# Designing a minibinder for a bacterial LAGLIDADG homing endonuclease domain-containing protein

Target sequence: MKYSLRQIIGLIIWWTEGTKAYKRKEYKNTWVYNIDVTNTNPEIIKLFLNFLRNDIGLDESRLRLQLQIHEGDNQEEIEKFWSKLTKISRNRFTKTIIRPAGNKTGKSRGTCKIRYSDKKKYLVLDSLLKDLLIQVIGA

Starting binder sequence: MKFVPEQQRNRRLIAQIRSEILRHSANTYEGKALYLAANLLDAKIIRIAARGGYTEEDREESEEIRALARLTLREVRALQ

Predicted structure:
């Protein structure tokens, strides 16, 4: 068995909820290599971080978290929830995005974006996903 | 016409994962991971259908969905 369940799930999460490297619009030939996942579901975020920490390895000082919440949400309480869940210090949160209150949000804990800026780790993750898909598309 | 068999195969494999979830406690890592994987893969099926066509990209994505669904199901069963 080549892949653990943790590895499979982590790669699925990145494939479905992650973003790819992109060029900066201001600078020719400058690429941004971020491992990003965005989700409202705390279990998705927790599973993805568990995969990154145990299978890929992180420099925790490069890990960032950004929240998107709505007016009227308790920002401090939501930040504490995500900080405890992710073990990311609130000092590493980027500026929270606050959207107008709608008639229905359904997002009591807001939306969480995890960002890890590391070219080498991005390339490892991309290679693992490609390898997984190649090896399991099957005869 | 060709698209109907592809989507049926995708949905059947996702349904097999969901059926396997019922054989596990929802409080376990395995149960939660399976449920979330099924939902993520099903969402990609819905996105393919929403594009309204079956391009070569759609076919490639469908093969990837099936490959990942089969692997996920196999790994969960192996933990029994």
């Amino acid at each position: 068995m080549k892949y653990s369940l943790r590895q499979i799930i982590g790669l699925i999460i990145w494939w479905t909820e992650g973003t790819k490297a992109y060029k900066r619009k201001e600078y020719k030939n400058t690429w941004v290599y971020n491992i990003d996942v965005t989700n409202t579901n705390p279990e998705i975020i927790k599973l993805f971080l568990n995969f990154l920490r145990n299978d890929i390895g992180l420099d925790e000082s490069r890990l960032r978290l950004q929240l998107q919440i709505h007016e009227g949400d308790n920002q401090e309480e939501i930040e504490k929830f995500w900080s405890k869940l992710t073990k990311i210090s609130r000092n590493r949160f980027t500026k929270t995005i606050i959207r107008p209150a709608g008639n229905k949000t359904g997002k009591s804990r807001g939306t969480c974006k995890i960002r890890y800026s590391d070219k080498k780790k991005y390339l490892v993750l991309d290679s693992l996903l490609k390898d997984l898909l190649i090896q399991v598309i099957g005869a | 016409m060709k698209f109907v068999p592809e989507q049926q195969r995708n949905r059947r494999l996702i349904a097999q994962i969901r059926s396997e979830i019922l054989r596990h406690s929802a409080n376990t890592y395995e149960g939660k991971a399976l449920y979330l994987a099924a939902n993520l893969l099903d969402a990609k099926i819905i996105r393919i259908a929403a594009r309204g066509g079956y391009t070569e990209e759609d076919r490639e994505e469908s093969e990837e969905i099936r490959a990942l669904a089969r692997l996920t199901l196999r790994e969960v069963r192996a933990l029994q």

Every structure and every effect on binding described here is a computed prediction, not a measurement.

## Helix 2 and its neighbours

Is the L36->Y + L40->I mutant predicted to strengthen or weaken binding? It is predicted to weaken it greatly. In the parent, here the starting design, binder L36 rests against target E43 and I44, while binder L40 lies among target I12, I13, T16, E17 and I44. The mutant has no reliable placement. A bulkier ring or a branch close to the backbone could spoil this fit, but the two effects cannot be separated.

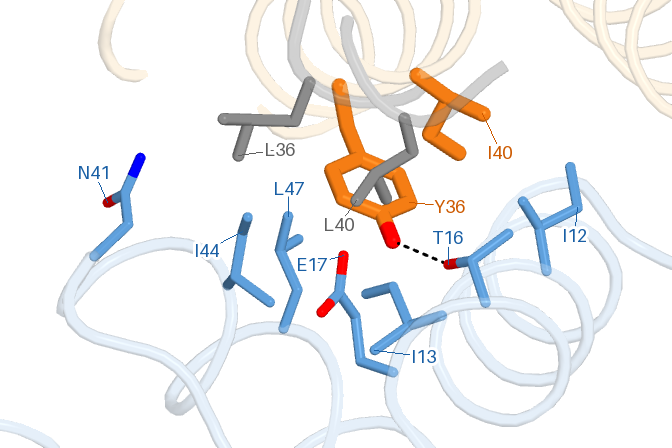
L36->Y and L40->I near target I12, I13, T16, E17 and I44, with old side chains gray, new ones orange and target residues blue. Here and below, any dashes link polar atoms that lie close in one sampled model; a bond that most other predictions lack is treated as absent in the text.

What does K44->R + E64->A do to the binder's affinity? It lowers predicted affinity sharply. Binder K44 lies against target W15 and T16, and binder E64 against target W15 and L133. Charged residues can pack through their carbon stems, so alanine may remove useful surface, or arginine's broad tip may fit poorly. With no dependable pose, the cause stays open.

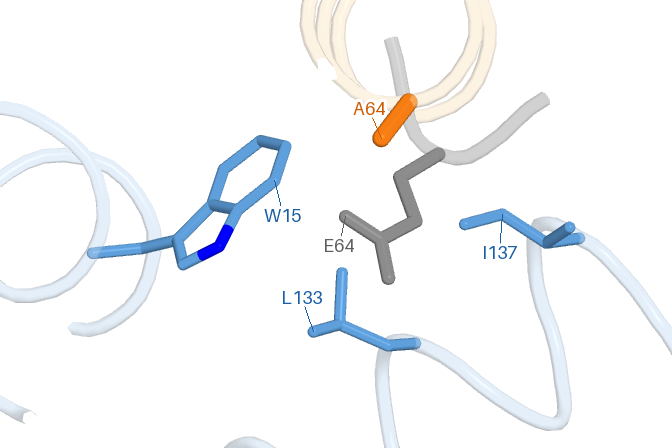
E64->A beside target W15, L133 and I137.

Does binding get worse or better with L41->K? Much worse, most likely. Binder L41 meets the nonpolar side chains of target I12 and W15, and with lysine there the complex can no longer be modelled convincingly. This mutation stands alone, and the likely explanation is the cost of bringing a charge into a greasy patch.

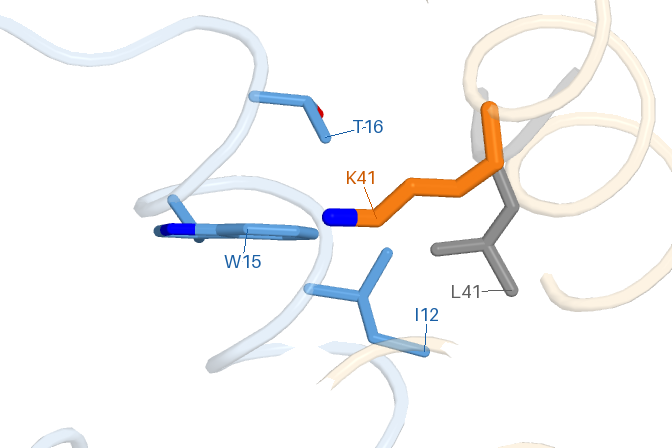
L41->K, laid onto the parent's pose, near target I12, W15 and T16.

Suppose someone swapped in L41->K + E75->L. Would that be an upgrade? No, it is predicted to be a large downgrade. Binder E75 touches target I8, a plausible partner for leucine, yet no trustworthy pose emerges. L41->K was enough to cause such a loss alone, so we learn only that E75->L does not rescue it.

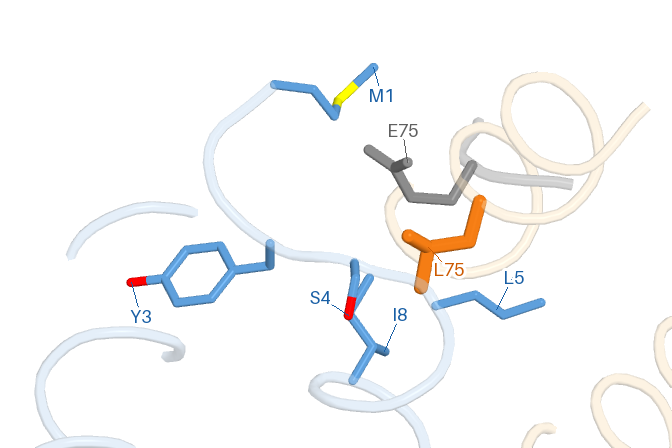
E75->L, laid onto the parent's pose, near target L5 and I8.

Would L40->Y + L41->Y make the binder better? Probably not; it looks far worse in the prediction. The two leucines together cover a stretch of the target's first helix that includes I12, I13, W15 and T16. Two large rings with polar hydroxyls may crowd this surface, though the mutant's placement is too uncertain to show it. The starting design remains the parent.

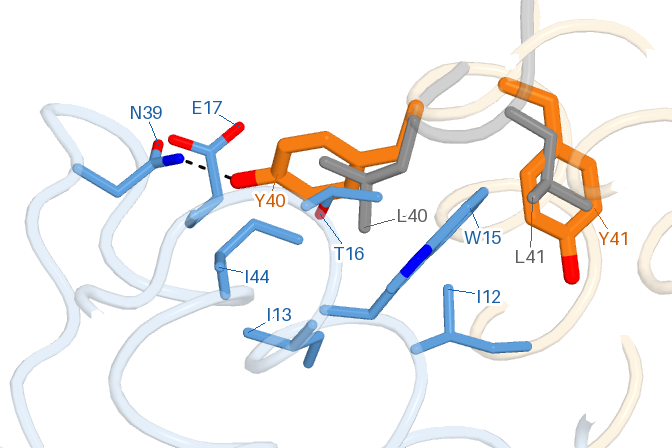
L40->Y and L41->Y facing target I12, I13, W15, T16 and E17.

## Along the target's first helix

What consequence does I65->T + T72->V have for binding? Predicted binding becomes much stronger. Both positions lie in binder helix 3. I65 packed against target W15, which T65 only brushes. T72 grazed target L5, I8, I9 and I12, whereas V72 grazes just I12.

These faint contacts do not explain the gain, but the surroundings change too. Binder L34 now meets target I9, and binder R47 forms a salt bridge with target E17 and a hydrogen bond to the backbone of target T16. Binder L36, L40 and L41 lose their respective contacts with target E43, I12 and W15. Valine replaces threonine's hydroxyl with a methyl, which may suit the nonpolar surroundings and help the helices settle, but neither mutation can take the credit alone. Both are carried forward in the new parent.

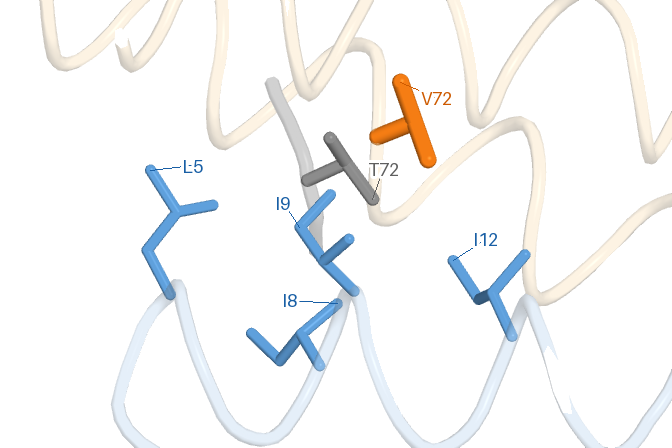
T72->V near target L5, I8, I9 and I12.

Is Y29->K + L40->I expected to strengthen or weaken binding? It is expected to weaken it severely. In this parent, binder Y29 leans on target L47, and binder L40 on target I13, T16, E17 and I44. The mutant finds no convincing position. L40->I has now appeared in two such losses, suggesting that leucine's shape matters, although placing a charge beside target L47 could also be responsible here.

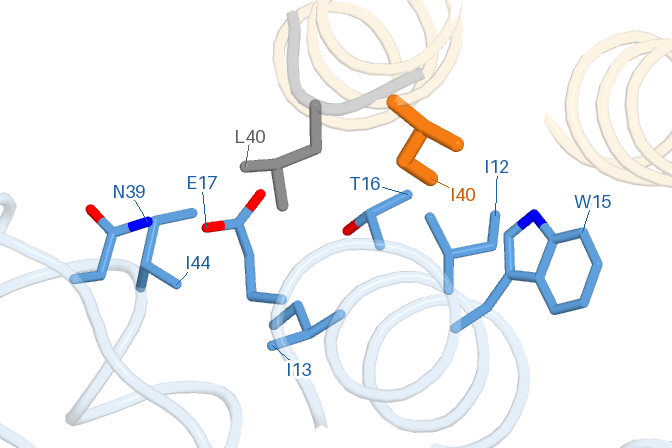
L40->I, laid onto the parent's pose, near target I13, T16, E17 and I44.

What does Y29->L + K44->V do to affinity? The predicted affinity falls a long way. Binder residue 29 leaves target L47 for L5, R6 and I9. Binder K44 had packed against target W15 and T16 and donated a hydrogen bond to the W15 backbone, but the short valine keeps no stable contact.

The binder also shifts, so that its K32 forms a salt bridge with target E43 while its E30 and L34 come away from target L5. Losing the lysine's reach or the tyrosine's ring could each have unseated helix 2.

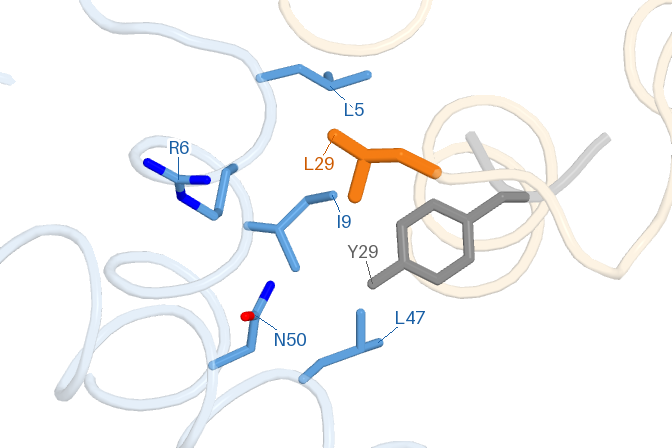
Y29->L among target L5, R6, I9 and L47.

Will binding get worse or better with E30->K + R47->E? Far worse, most likely. Binder E30 rests on target L5, and binder R47 pairs with target E17 and the T16 backbone. Glutamate at 47 cannot donate that hydrogen bond and would face a like charge. Repulsion is therefore a reasonable inference, but no reliable pose confirms it, and E30->K may contribute.

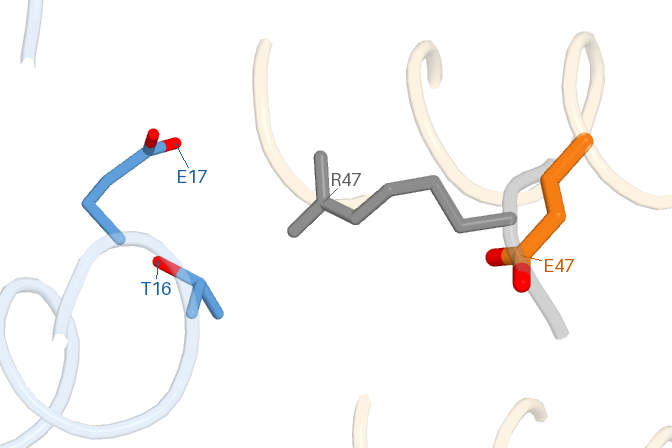
R47->E opposite target T16 and E17.

## Helix 3 and the target's C-terminal helix

Would swapping in A67->I + V72->I be an upgrade? No, the prediction is a steep downgrade. Binder A67 sits against target V136 and I137, while binder V72 is only lightly in touch with target I12. Both mutations add nonpolar bulk, yet the binder loses any well-defined placement. One or both sites may have little room to spare.

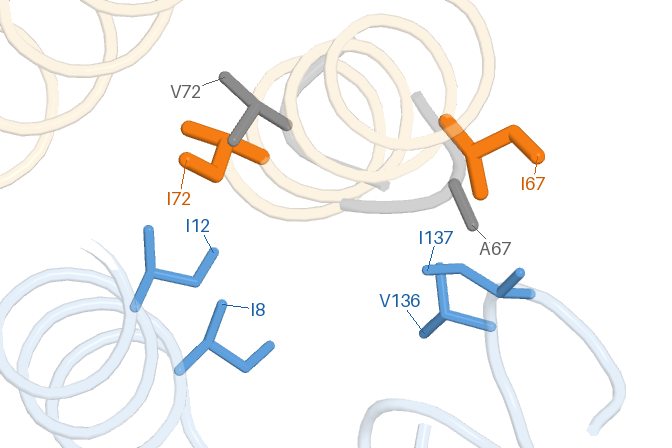
A67->I and V72->I with target I8, I12, V136 and I137.

Would L68->I + V72->D improve the binder? Probably not; its predicted binding looks much poorer. Binder L68 bridges two target helices, touching I12 and W15 on one and L132 and L133 on the other. Isoleucine changes the shape of that bridge, while aspartate at 72 brings a charge near target I12. Either might explain why no credible complex results.

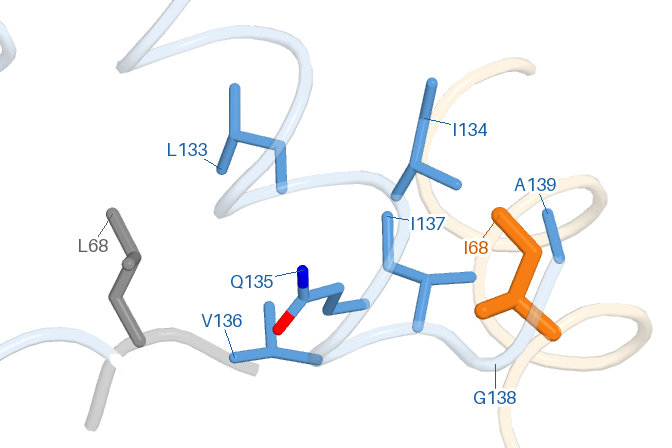
L68->I, laid onto the parent's pose, with target L133, V136 and I137.

What follows for binding from L71->M? Very little; predicted binding is essentially unchanged. Binder M71 touches target I8, L132 and V136 just as leucine did, presumably because it is similar in size, nonpolar and flexible. Binder E64 gains contact with target I137, and binder T65 a hydrogen bond to target W15, without a clear benefit. The parent keeps L71.

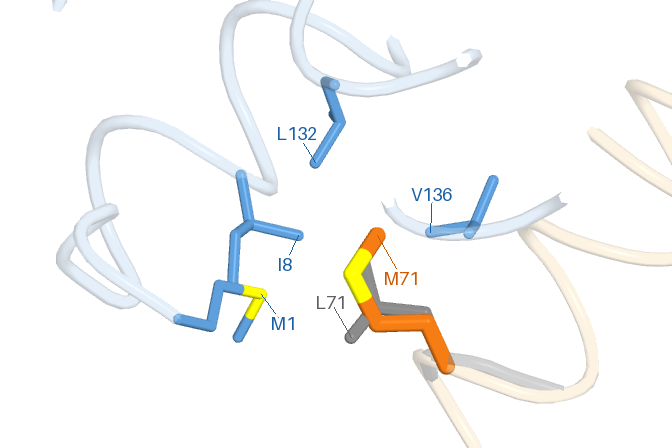
L71->M beside target I8, L132 and V136.

Is L71->Y predicted to strengthen or weaken binding? It is predicted to weaken it. Tyrosine still reaches target I8, L132 and V136, but the binder moves. Its Y29 trades target L47 for L5 and R6, its A33 also leaves target L47, and its L34 leaves target L5. A new salt bridge from binder K32 to target E43 does not make up the difference. The rigid ring seems to fit only by displacing the binder, which methionine did not do.

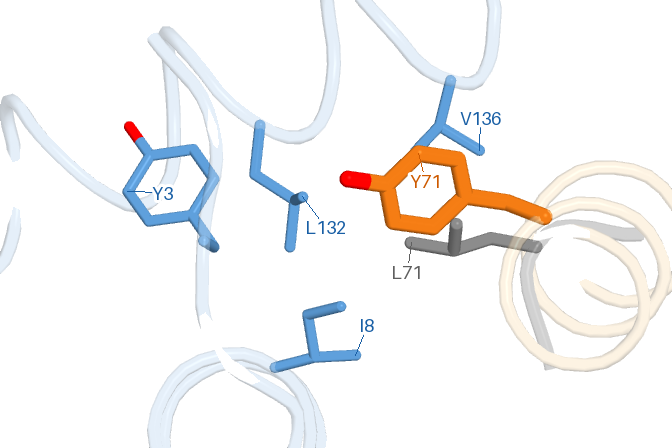
L71->Y beside target Y3, I8, L132 and V136.

## Positions across both binding helices

What does L36->H do to affinity? It raises the predicted affinity. In the parent, binder L36 touches only target I44, whereas H36 spreads across target E43, I44 and L47. A compact ring with polar nitrogens may suit this boundary between nonpolar and acidic residues. The larger tyrosine was tried only together with L40->I, so it offers no clean comparison.

Binder L41 also regains target W15, while binder K44, E61 and L71 lose their packing against target T16, W15 and L132, respectively. H36 is carried forward in the new parent.

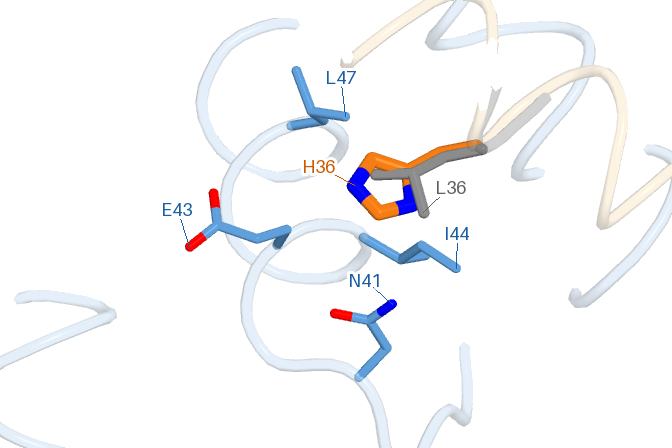
L36->H near target N41, E43, I44 and L47.

Does binding get worse or better with L68->N + L71->M? A great deal worse, most likely. Binder L68 sits among target I12, W15, L132 and L133, with binder L71 nearby on target I8 and V136. The mutant cannot be positioned with any certainty. Since L71->M was tolerated in the previous parent, suspicion falls on asparagine, whose polar amide is a poor substitute for leucine in a hydrophobic cluster.

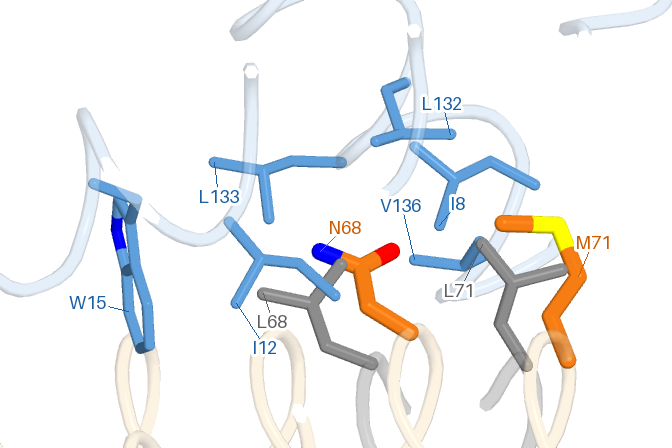
L68->N and L71->M, laid onto the parent's pose, among target I8, I12, W15, L132, L133 and V136.

Suppose E61->I + E75->S were swapped in. Would that be an upgrade? No, it is predicted to be more of a wash. Binder I61 packs against target W15, which glutamate only skimmed, while the short S75 gives up most of the contact with target L5 and I8. Binder K44 and L71 recover contacts, but binder L68 loses target I12. Gains and losses may cancel, or both positions may matter little. Neither mutation is kept.

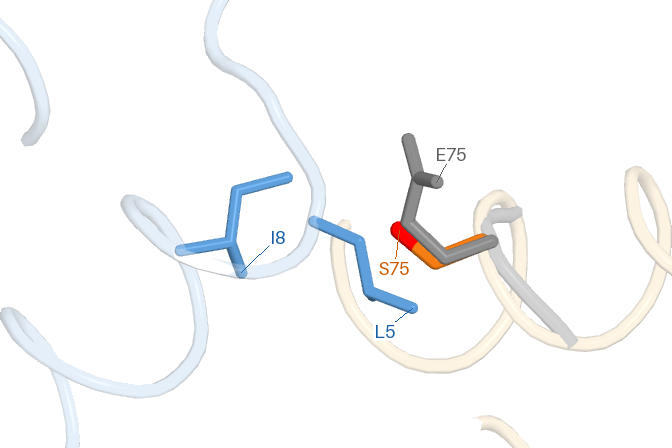
E75->S beside target L5 and I8.

Would E61->L make the binder better? Probably not; predicted binding looks unchanged. Like glutamate, binder L61 makes only glancing contact with target W15, so its nonpolar surface seems to go largely unused. Binder K44 regains target T16 and its hydrogen bond to the target W15 backbone, and binder L71 regains target L132, with no evident advantage. The parent keeps E61.

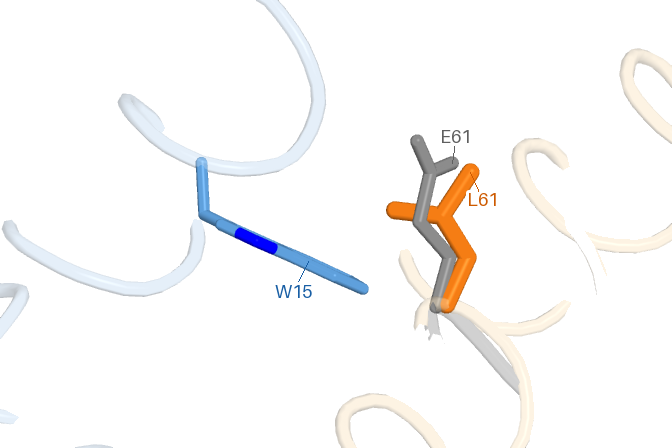
E61->L near target W15.

## The whole interface

The best design carries L36->H + I65->T + T72->V. It is predicted to bind far better than the starting design, and its interface is modelled with confidence.

Final binder sequence: MKFVPEQQRNRRLIAQIRSEILRHSANTYEGKALYHAANLLDAKIIRIAARGGYTEEDREESEETRALARLVLREVRALQ

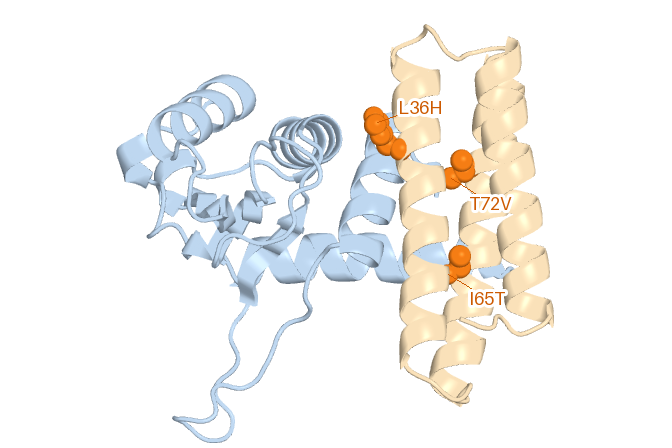
The final complex, with the target pale blue, the binder pale orange and the side chains that differ from the start as orange spheres.

The predictions favor a closely fitted nonpolar core, with binder leucines 40, 41 and 68 covering target I12, I13, W15, I44, L132 and L133. Binder position 71 suits leucine or methionine against target I8 and V136. A small A67 faces target V136 and I137, and T65 with V72 is favored as a pair.

Around that core, the predictions favor histidine at binder position 36 across target E43, I44 and L47. The best design also keeps R47 opposite target E17, the long stems of K44 and E64 against target W15, and Y29 against target L47, though none of these was changed alone. Binder position 61, and perhaps 75, appears more forgiving.

The clearest things to avoid are lysine at binder position 41 and tyrosine at 71. Paired mutations also caution against a polar residue at 68, reshaping L40 or L68, enlarging A67 or V72, and placing an acid at 47 or 72.